# Fitting a nanobody to a hydantoinase B/oxoprolinase domain

Aromatic rings, aliphatic side chains and exposed strand backbone pose a mixed chemical problem: a binder must cover greasy surface without stranding the polar groups it shields from water. Here a nanobody meets such a site on a hydantoinase B/oxoprolinase domain-containing protein from Pseudomonadota.

Target sequence: MRRTRGHPLGDGLNHGNAPISTATIPPLEILEAAYPIKFREWSLRQDSGGVGENRGGLGAVYEIELLEEEAKAFIFGERSKFAPPGVVGGGDGALNKFSYEHQNEFKSPPLASKMVNISLFKGQAVRLETPGGGGYGKAYKRKIDSVLNDVKLEYISSALASSEYGVVINEEGEVDEGKTFASRKKIRQTR

Starting nanobody: QVQLQESGGGLVQAGGSLRLSCAASGSIDGIIISGWYRQAPGKEREFVAAIFLGILFLYADSVKGRFTISRDNAKNTVYLQMNSLKPEDTAVYYCAVLRGGPDTSTYWGQGTQVTVSS

This is the structural model for those sequences.
């Protein structure tokens, strides 16, 4: 699964631009009837697109619970070590992350590169967080309204909006213009 | 938007083996589930095997230990290795994929006949 990089004319494409709406999720009930699995999560991966004037596309989060008594998970982690790079001062996209449920918590494979078989039993899940695309251009140049919209759509967290984009959003969900201007000036001077 | 082409079906004696292939083309970015179903005459289509998210491998109870699903990412091809075939395995075998994303869709191949003679 691949996300597009941000580029001079716009943000990268997101994977799974829905799961936020129930209209996109209802086909999962049909899939669950046909397969011995249940989707716990099928969503856009918040903060996974590389920061930039034009944001990298978001990855996805898939979490699948096993309804069958037993199955094998076969995980190849080797090719997920490098982030999709940003360009022109943009940040890197998030890496692939595979994990599986064991003893009521999610764990990564015990070795960095190889995991041949992991036994899963009914009620346990696997989780895949797919890569985000790299960003284009410096984050502090992103249009403030675009950053606010990203936060409203949950594409980025308010923490990332502040730390990387210099956009300060108050408790009422509005941009604090003065703090945003000051924050972006500071980011520009240090980045 | 996804095209699936199955191959590898045919006539085989009980106890024999076949390998089915399903080559995917078109808008294949975003495929998160790949699998095989089968339908015998007069029966409903049933699940055989699938790969979820490239990491979770599931099999119907009737085929566990005899069938193995695998994937070649470079060729965008999913395989079903069928060993120790029984007359009860006679069916049309369909490849299916689920493409995630804003336009979530399930795509089916046209099917390939497998006939196991006793």
């Amino acid at each position: 699964m691949r996300r597009t990089r941000g580029h001079p004319l716009g943000d990268g494409l997101n994977h799974g631009n829905a799961p936020i709406s129930t209209a996109t999720i209802p086909p999962l009930e049909i899939l669950e009837a046909a397969y011995p699995i249940k989707f716990r999560e099928w969503s856009l991966r918040q903060d996974s697109g590389g920061v930039g004037e034009n944001r990298g596309g978001l990855g996805a989060v898939y979490e699948i619970e096993l309804l069958e008594e037993e199955a094998k998970a076969f995980i190849f982690g080797e090719r997920s070590k490098f982030a999709p790079p940003g360009v022109v001062g943009g940040g890197d996209g998030a890496l692939n992350k595979f994990s599986y449920e064991h003893q009521n918590e999610f764990k990564s494979p015990p070795l960095a590169s190889k995991m041949v078989n992991i036994s899963l039993f009914k009620g346990q899940a696997v989780r895949l967080e797919t890569p985000g695309g790299g960003g284009y251009g410096k984050a502090y140049k992103r249009k403030i309204d675009s950053v606010l919209n990203d936060v409203k759509l949950e594409y980025i967290s308010s923490a990332l909006a502040s730390s990387e984009y210099g956009v300060v959003i108050n408790e009422e969900g509005e941009v604090d213009e003065g703090k945003t201007f000051a924050s972006r000036k500071k980011i520009r001077q240090t980045r | 938007q996804v095209q699936l082409q199955e191959s590898g079906g045919g006539l085989v004696q009980a106890g024999g083996s076949l390998r089915l292939s399903c080559a995917a083309s078109g808008s294949i970015d975003g495929i998160i589930i790949s699998g095989w179903y089968r339908q015998a005459p007069g029966k409903e289509r049933e699940f055989v095997a699938a790969i979820f998210l490239g990491i979770l491998f599931l099999y119907a109870d009737s085929v566990k230990g005899r069938f193995t699903i695998s994937r070649d990412n470079a060729k965008n091809t999913v395989y079903l290795q069928m060993n120790s075939l029984k007359p009860e395995d006679t069916a049309v075998y369909y490849c299916a994929v689920l493409r995630g994303g804003p336009d979530t869709s399930t795509y089916w191949g046209q099917g390939t006949q497998v006939t196991v003679s006793s």

All structures and binding changes here are computed, not measured. Numbering is sequential along each chain and follows no antibody scheme.

## CDR3 and the CDR2 strand

Problem: Briefly, what does G100→Y in CDR3 do to predicted binding?

Solution: Essentially nothing. Glycine only grazes target W42, whereas tyrosine lies against target H15, A18 and W42. However, binder I32, I33 and L53 lose target Y62, F39 and I64, respectively, which may cancel the gain. Glycine stays.

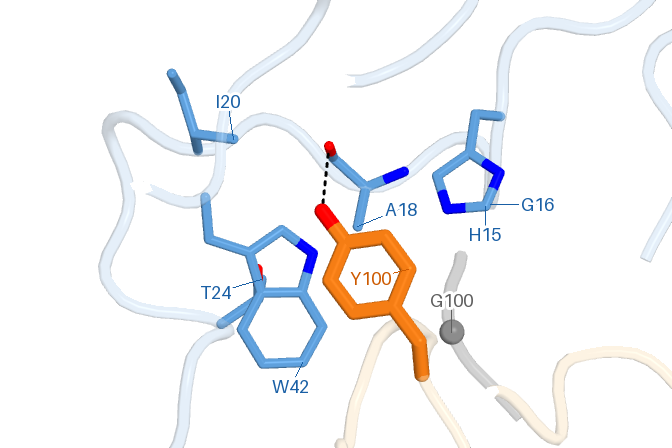
G100→Y near target H15, A18 and W42, with the old side chain gray, the new one orange and target residues blue. Throughout, dashed lines are the polar contacts of just the one model drawn; a bond that most other predictions lack is treated as absent in the text.

Problem: Is the F57→D variant a stronger binder?

Solution: No, it is predicted to bind about as well. Either CDR2 residue touches target F74 and forms a backbone hydrogen bond with target K72. That bond needs no particular side chain, which may explain the tolerance. F57 remains.

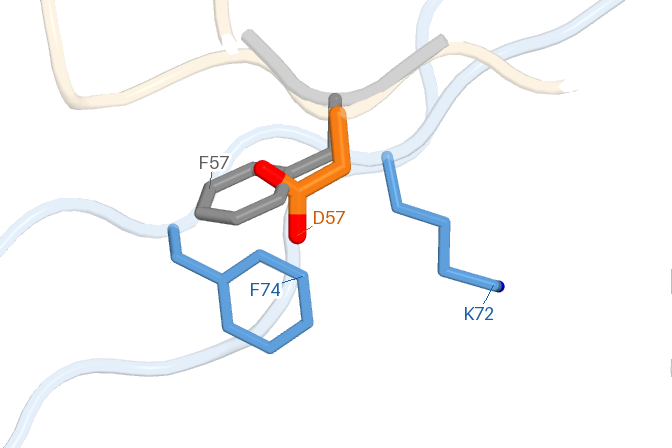
F57→D beside target K72 and F74.

Problem: True or false: T104→V in CDR3 would cost the nanobody some binding.

Solution: False; predicted binding is retained. Valine replaces threonine's hydroxyl with a methyl and still rests on target W42, so the hydroxyl seems dispensable. The mutation is not kept.

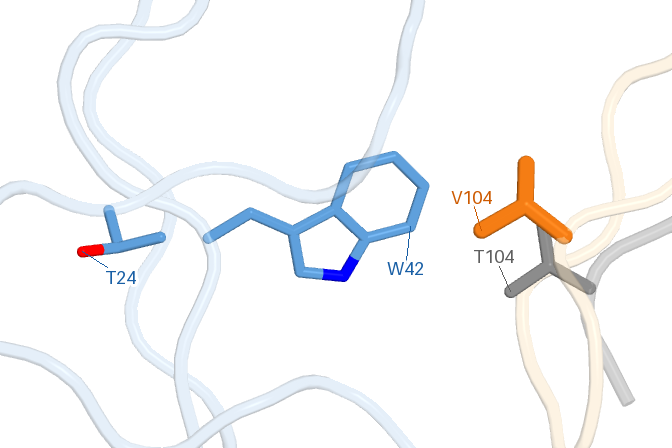
T104→V with target T24 and W42.

Problem: Choose one label for P102→S in CDR3: beneficial, detrimental or neutral.

Solution: Neutral, by prediction. Proline sits against target N17, while serine only brushes target G16 and N17, and binder I33 loses target F39. These contacts appear to matter little. Proline stays.

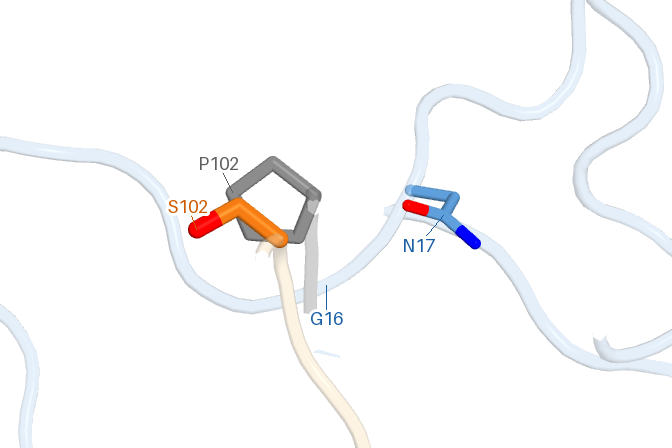
P102→S next to target G16 and N17.

Problem: What does L56→W/L58→F in CDR2 do to binding?

Solution: It greatly impairs predicted binding. Binder L56 lightly touches a largely hydrophobic patch including target I37, I64 and L120, while binder L58 meets target P36, L66 and A71. The variant cannot be placed reliably and is dropped. The rings may be too bulky, but neither mutation can be blamed alone.

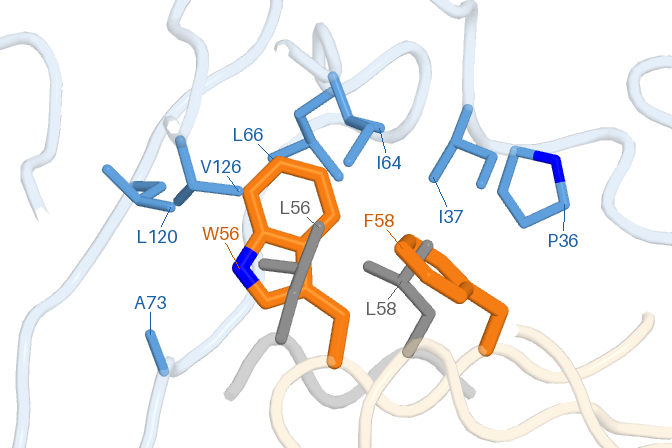
The L56→W/L58→F positions amid target P36, I37, I64, L66 and L120.

Problem: Does the I55→L variant bind more strongly?

Solution: No, its computed binding is about the same. In CDR2, isoleucine contacts target F98 and V126 and makes a backbone hydrogen bond with target F74. Leucine trades these for target R79, and binder L58 loses target P36. The contacts do not explain why this costs so little. I55 stays.

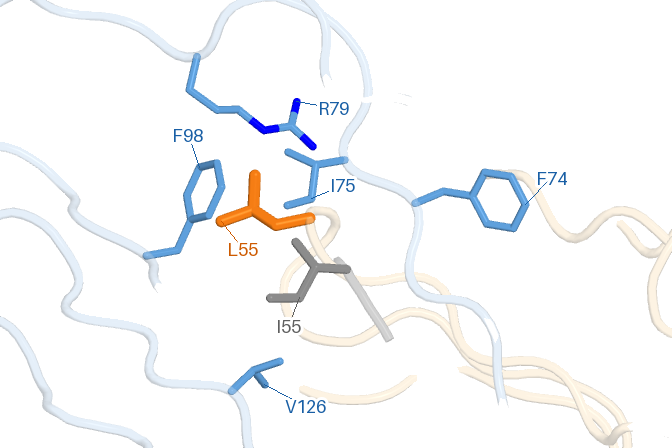
I55→L among target F74, R79, F98 and V126.

## The hydrophobic face and its rim

Problem: True or false: F52→I/L98→F would weaken binding.

Solution: False; it gains predicted binding and becomes the best design so far. In CDR2, position 52 moves from target Y35 and I37 to I64. In CDR3, the new phenylalanine keeps target L31 and W42 and adds P27. Binder I32 loses target W42, and binder I33 loses target F39. Redistributing hydrophobic bulk may improve the fit, though the credit cannot be divided.

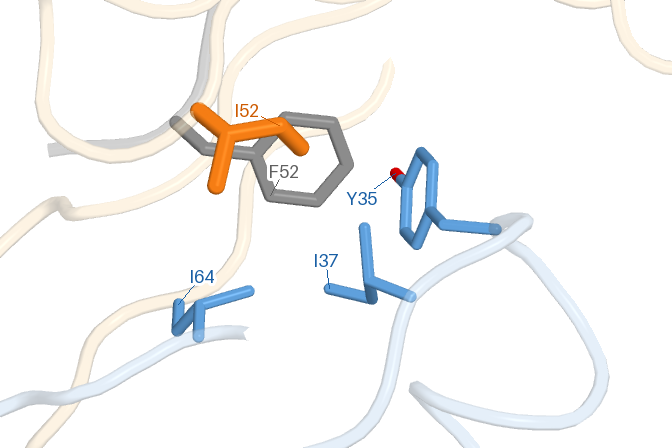
F52→I with target Y35, I37 and I64.

Problem: Is P102→R beneficial, detrimental or neutral?

Solution: Neutral in the model. Proline now touches target G16, and arginine touches N17 instead, without forming a salt bridge. Binder I32 regains target W42 as binder I52 loses target I64. As with serine, the position seems permissive, and proline remains.

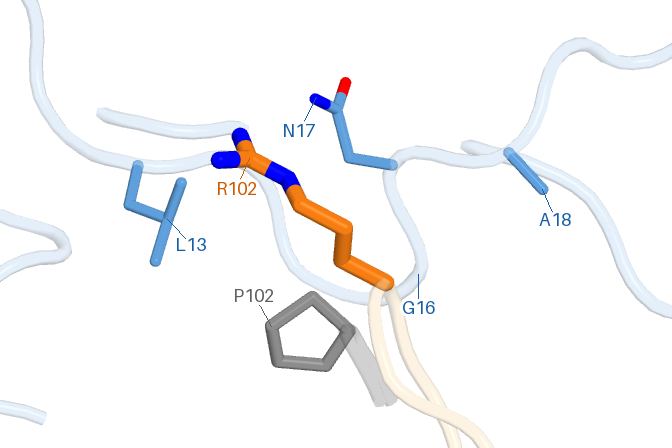
P102→R near target G16, N17 and A18.

Problem: Briefly, how does T104→S affect binding?

Solution: No real effect is predicted. Serine lacks threonine's methyl yet still meets target W42. Together with valine, this suggests that several small side chains serve equally well. T104 stays.

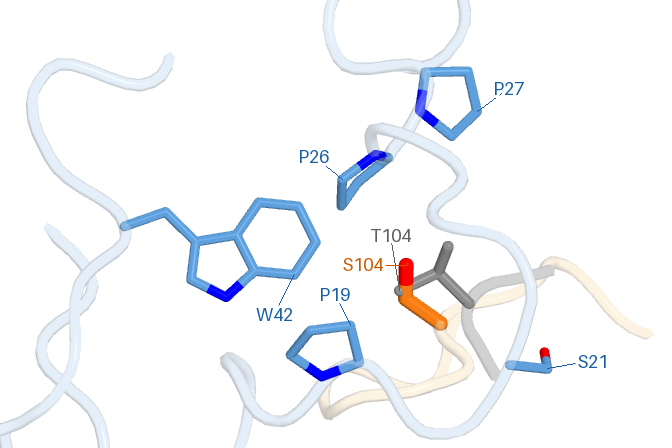
T104→S near target P27 and W42.

Problem: Is the L56→D variant a stronger binder?

Solution: No, it is predicted to be far weaker and is discarded. Leucine rests against target A71, while the aspartate variant has no trustworthy bound arrangement. A likely reason is the cost of stripping water from a carboxylate in nonpolar surroundings.

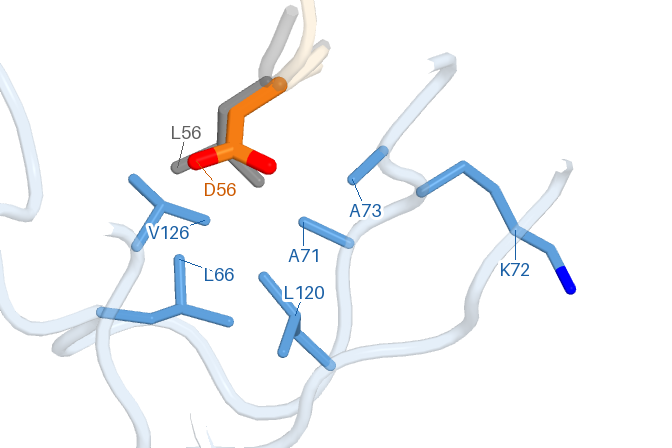
L56→D, laid onto the earlier design's pose, among target L66, A71, L120 and V126.

Problem: True or false: L53→I in CDR2 would sacrifice some binding.

Solution: False; modelled binding improves, making this the best design so far. Both isomers contact target Y62, I64, V126 and L128, so the partners alone do not explain the gain. The nanobody shifts position, and branching nearer the backbone may fit this surface better.

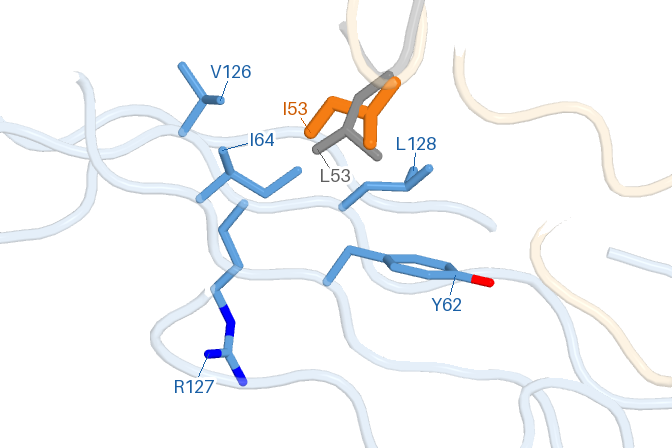
L53→I against target Y62, I64, V126 and L128.

## CDR1, CDR3 and the target's aromatic residues

Problem: Choose a label for I33→L in CDR1: beneficial, detrimental or neutral.

Solution: Detrimental to predicted binding, so I33 stays. Isoleucine spans target L31 and Y35, but leucine reaches only Y35. The nanobody moves, losing the hydrogen bond from its framework Y37 to target Y35, along with packing against target V126 and F74. New CDR2 contacts with target I37, A71 and A73 apparently fail to compensate.

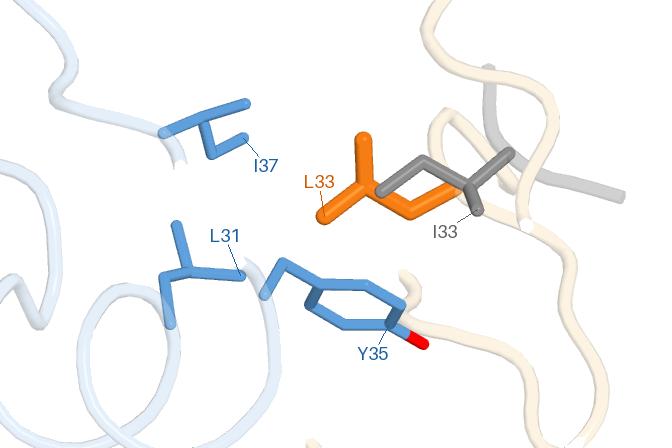
I33→L beside target L31, Y35 and I37.

Problem: What happens to binding with I32→M in CDR1?

Solution: Little change is expected. Flexible methionine keeps target Y62 and adds F39 and W42. Meanwhile binder I52, I53 and T104 lose target I64, V126 and W42, respectively, perhaps an even trade. I32 remains.

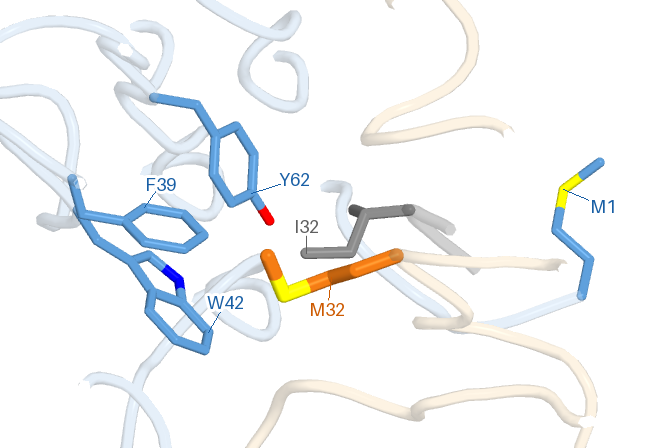
I32→M with target F39, W42 and Y62.

Problem: Does G100→Y, made on the best design so far, give a stronger binder?

Solution: Yes, stronger by prediction, and it is carried forward. Glycine only skims target G16, W42 and Y62, whereas tyrosine settles against G16, P27 and W42. The nanobody shifts, and CDR2 gives up some packing on target I64, V126 and F74. This mutation is neutral in the starting design, so the intervening changes probably let the ring sit more usefully.

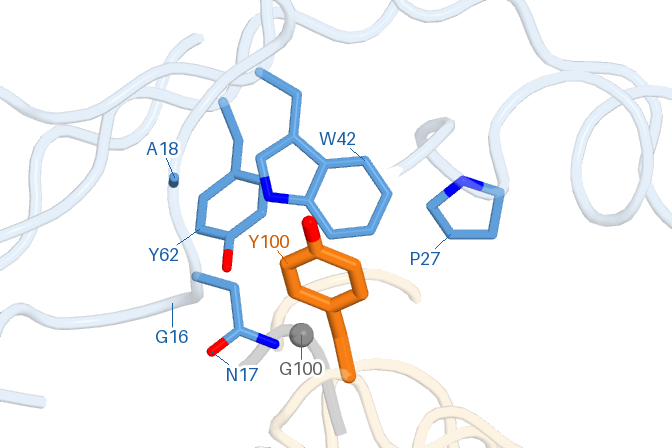
G100→Y among target G16, P27, W42 and Y62.

Problem: True or false: I52→V/Y100→R would cost the nanobody some binding.

Solution: True, predicted binding falls, and neither mutation is kept. Position 52 switches from target Y35 to I37. Arginine keeps target W42 and hydrogen-bonds to target H15, including its backbone, but loses G16 and P27. Binder Y37 redirects its hydrogen bond from target Y35 to the backbone of A34, binder L58 loses target Y35, and binder F98 gains target W42. A looser grip on Y35 or the missing tyrosine ring could be responsible; the pair does not separate them.

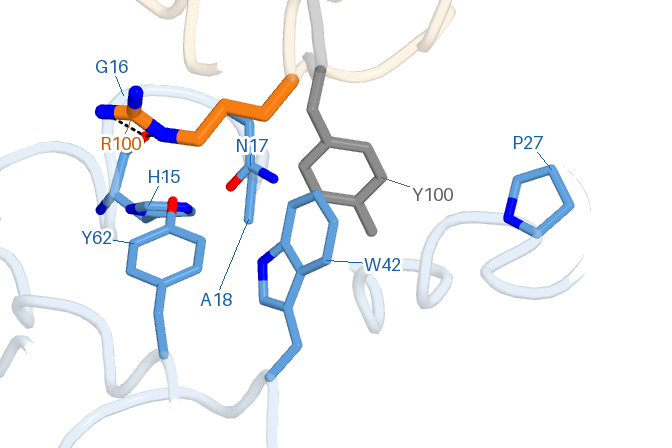
Y100→R near target H15, G16, P27 and W42.

## The whole interface

The best design overall carries F52→I/L53→I/L98→F/G100→Y. It is predicted to bind far better than the start, with a confidently modelled interface.

Final sequence: QVQLQESGGGLVQAGGSLRLSCAASGSIDGIIISGWYRQAPGKEREFVAAIIIGILFLYADSVKGRFTISRDNAKNTVYLQMNSLKPEDTAVYYCAVFRYGPDTSTYWGQGTQVTVSS

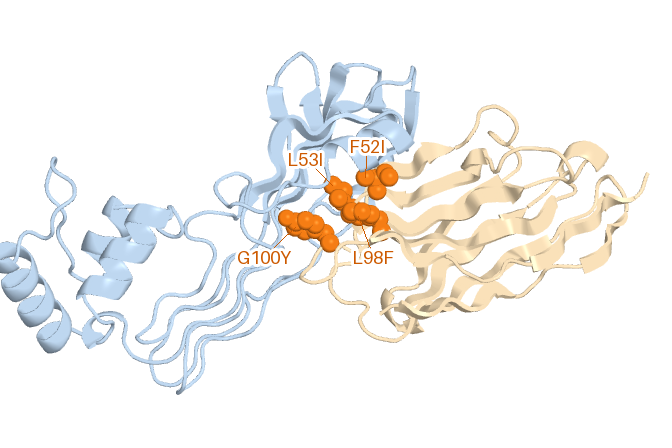
The final complex, with the target pale blue, the binder pale orange and side chains that differ from the start as orange spheres.

The predictions favor closely fitted hydrophobic side chains, supported by backbone hydrogen bonds from binder 55 and 57 to target F74 and K72. Binder I33, Y37, F47, A50, I52 and L58 surround target Y35, and both weaker variants with usable structures lose the hydrogen bond from binder Y37 to that residue. Isoleucine is favored over leucine at binder 33 and 53. Binder I52 and F98 are favored as a pair, and with these and I53 present, so is a tyrosine at 100 against target P27 and W42.

Binder positions 32, 55, 57, 102 and 104 tolerate the substitutions tried without gaining from them. The predictions favor keeping leucine at binder 56 and 58, and avoiding aspartate at 56, large rings at 56 and 58 together, and valine at 52 combined with arginine at 100.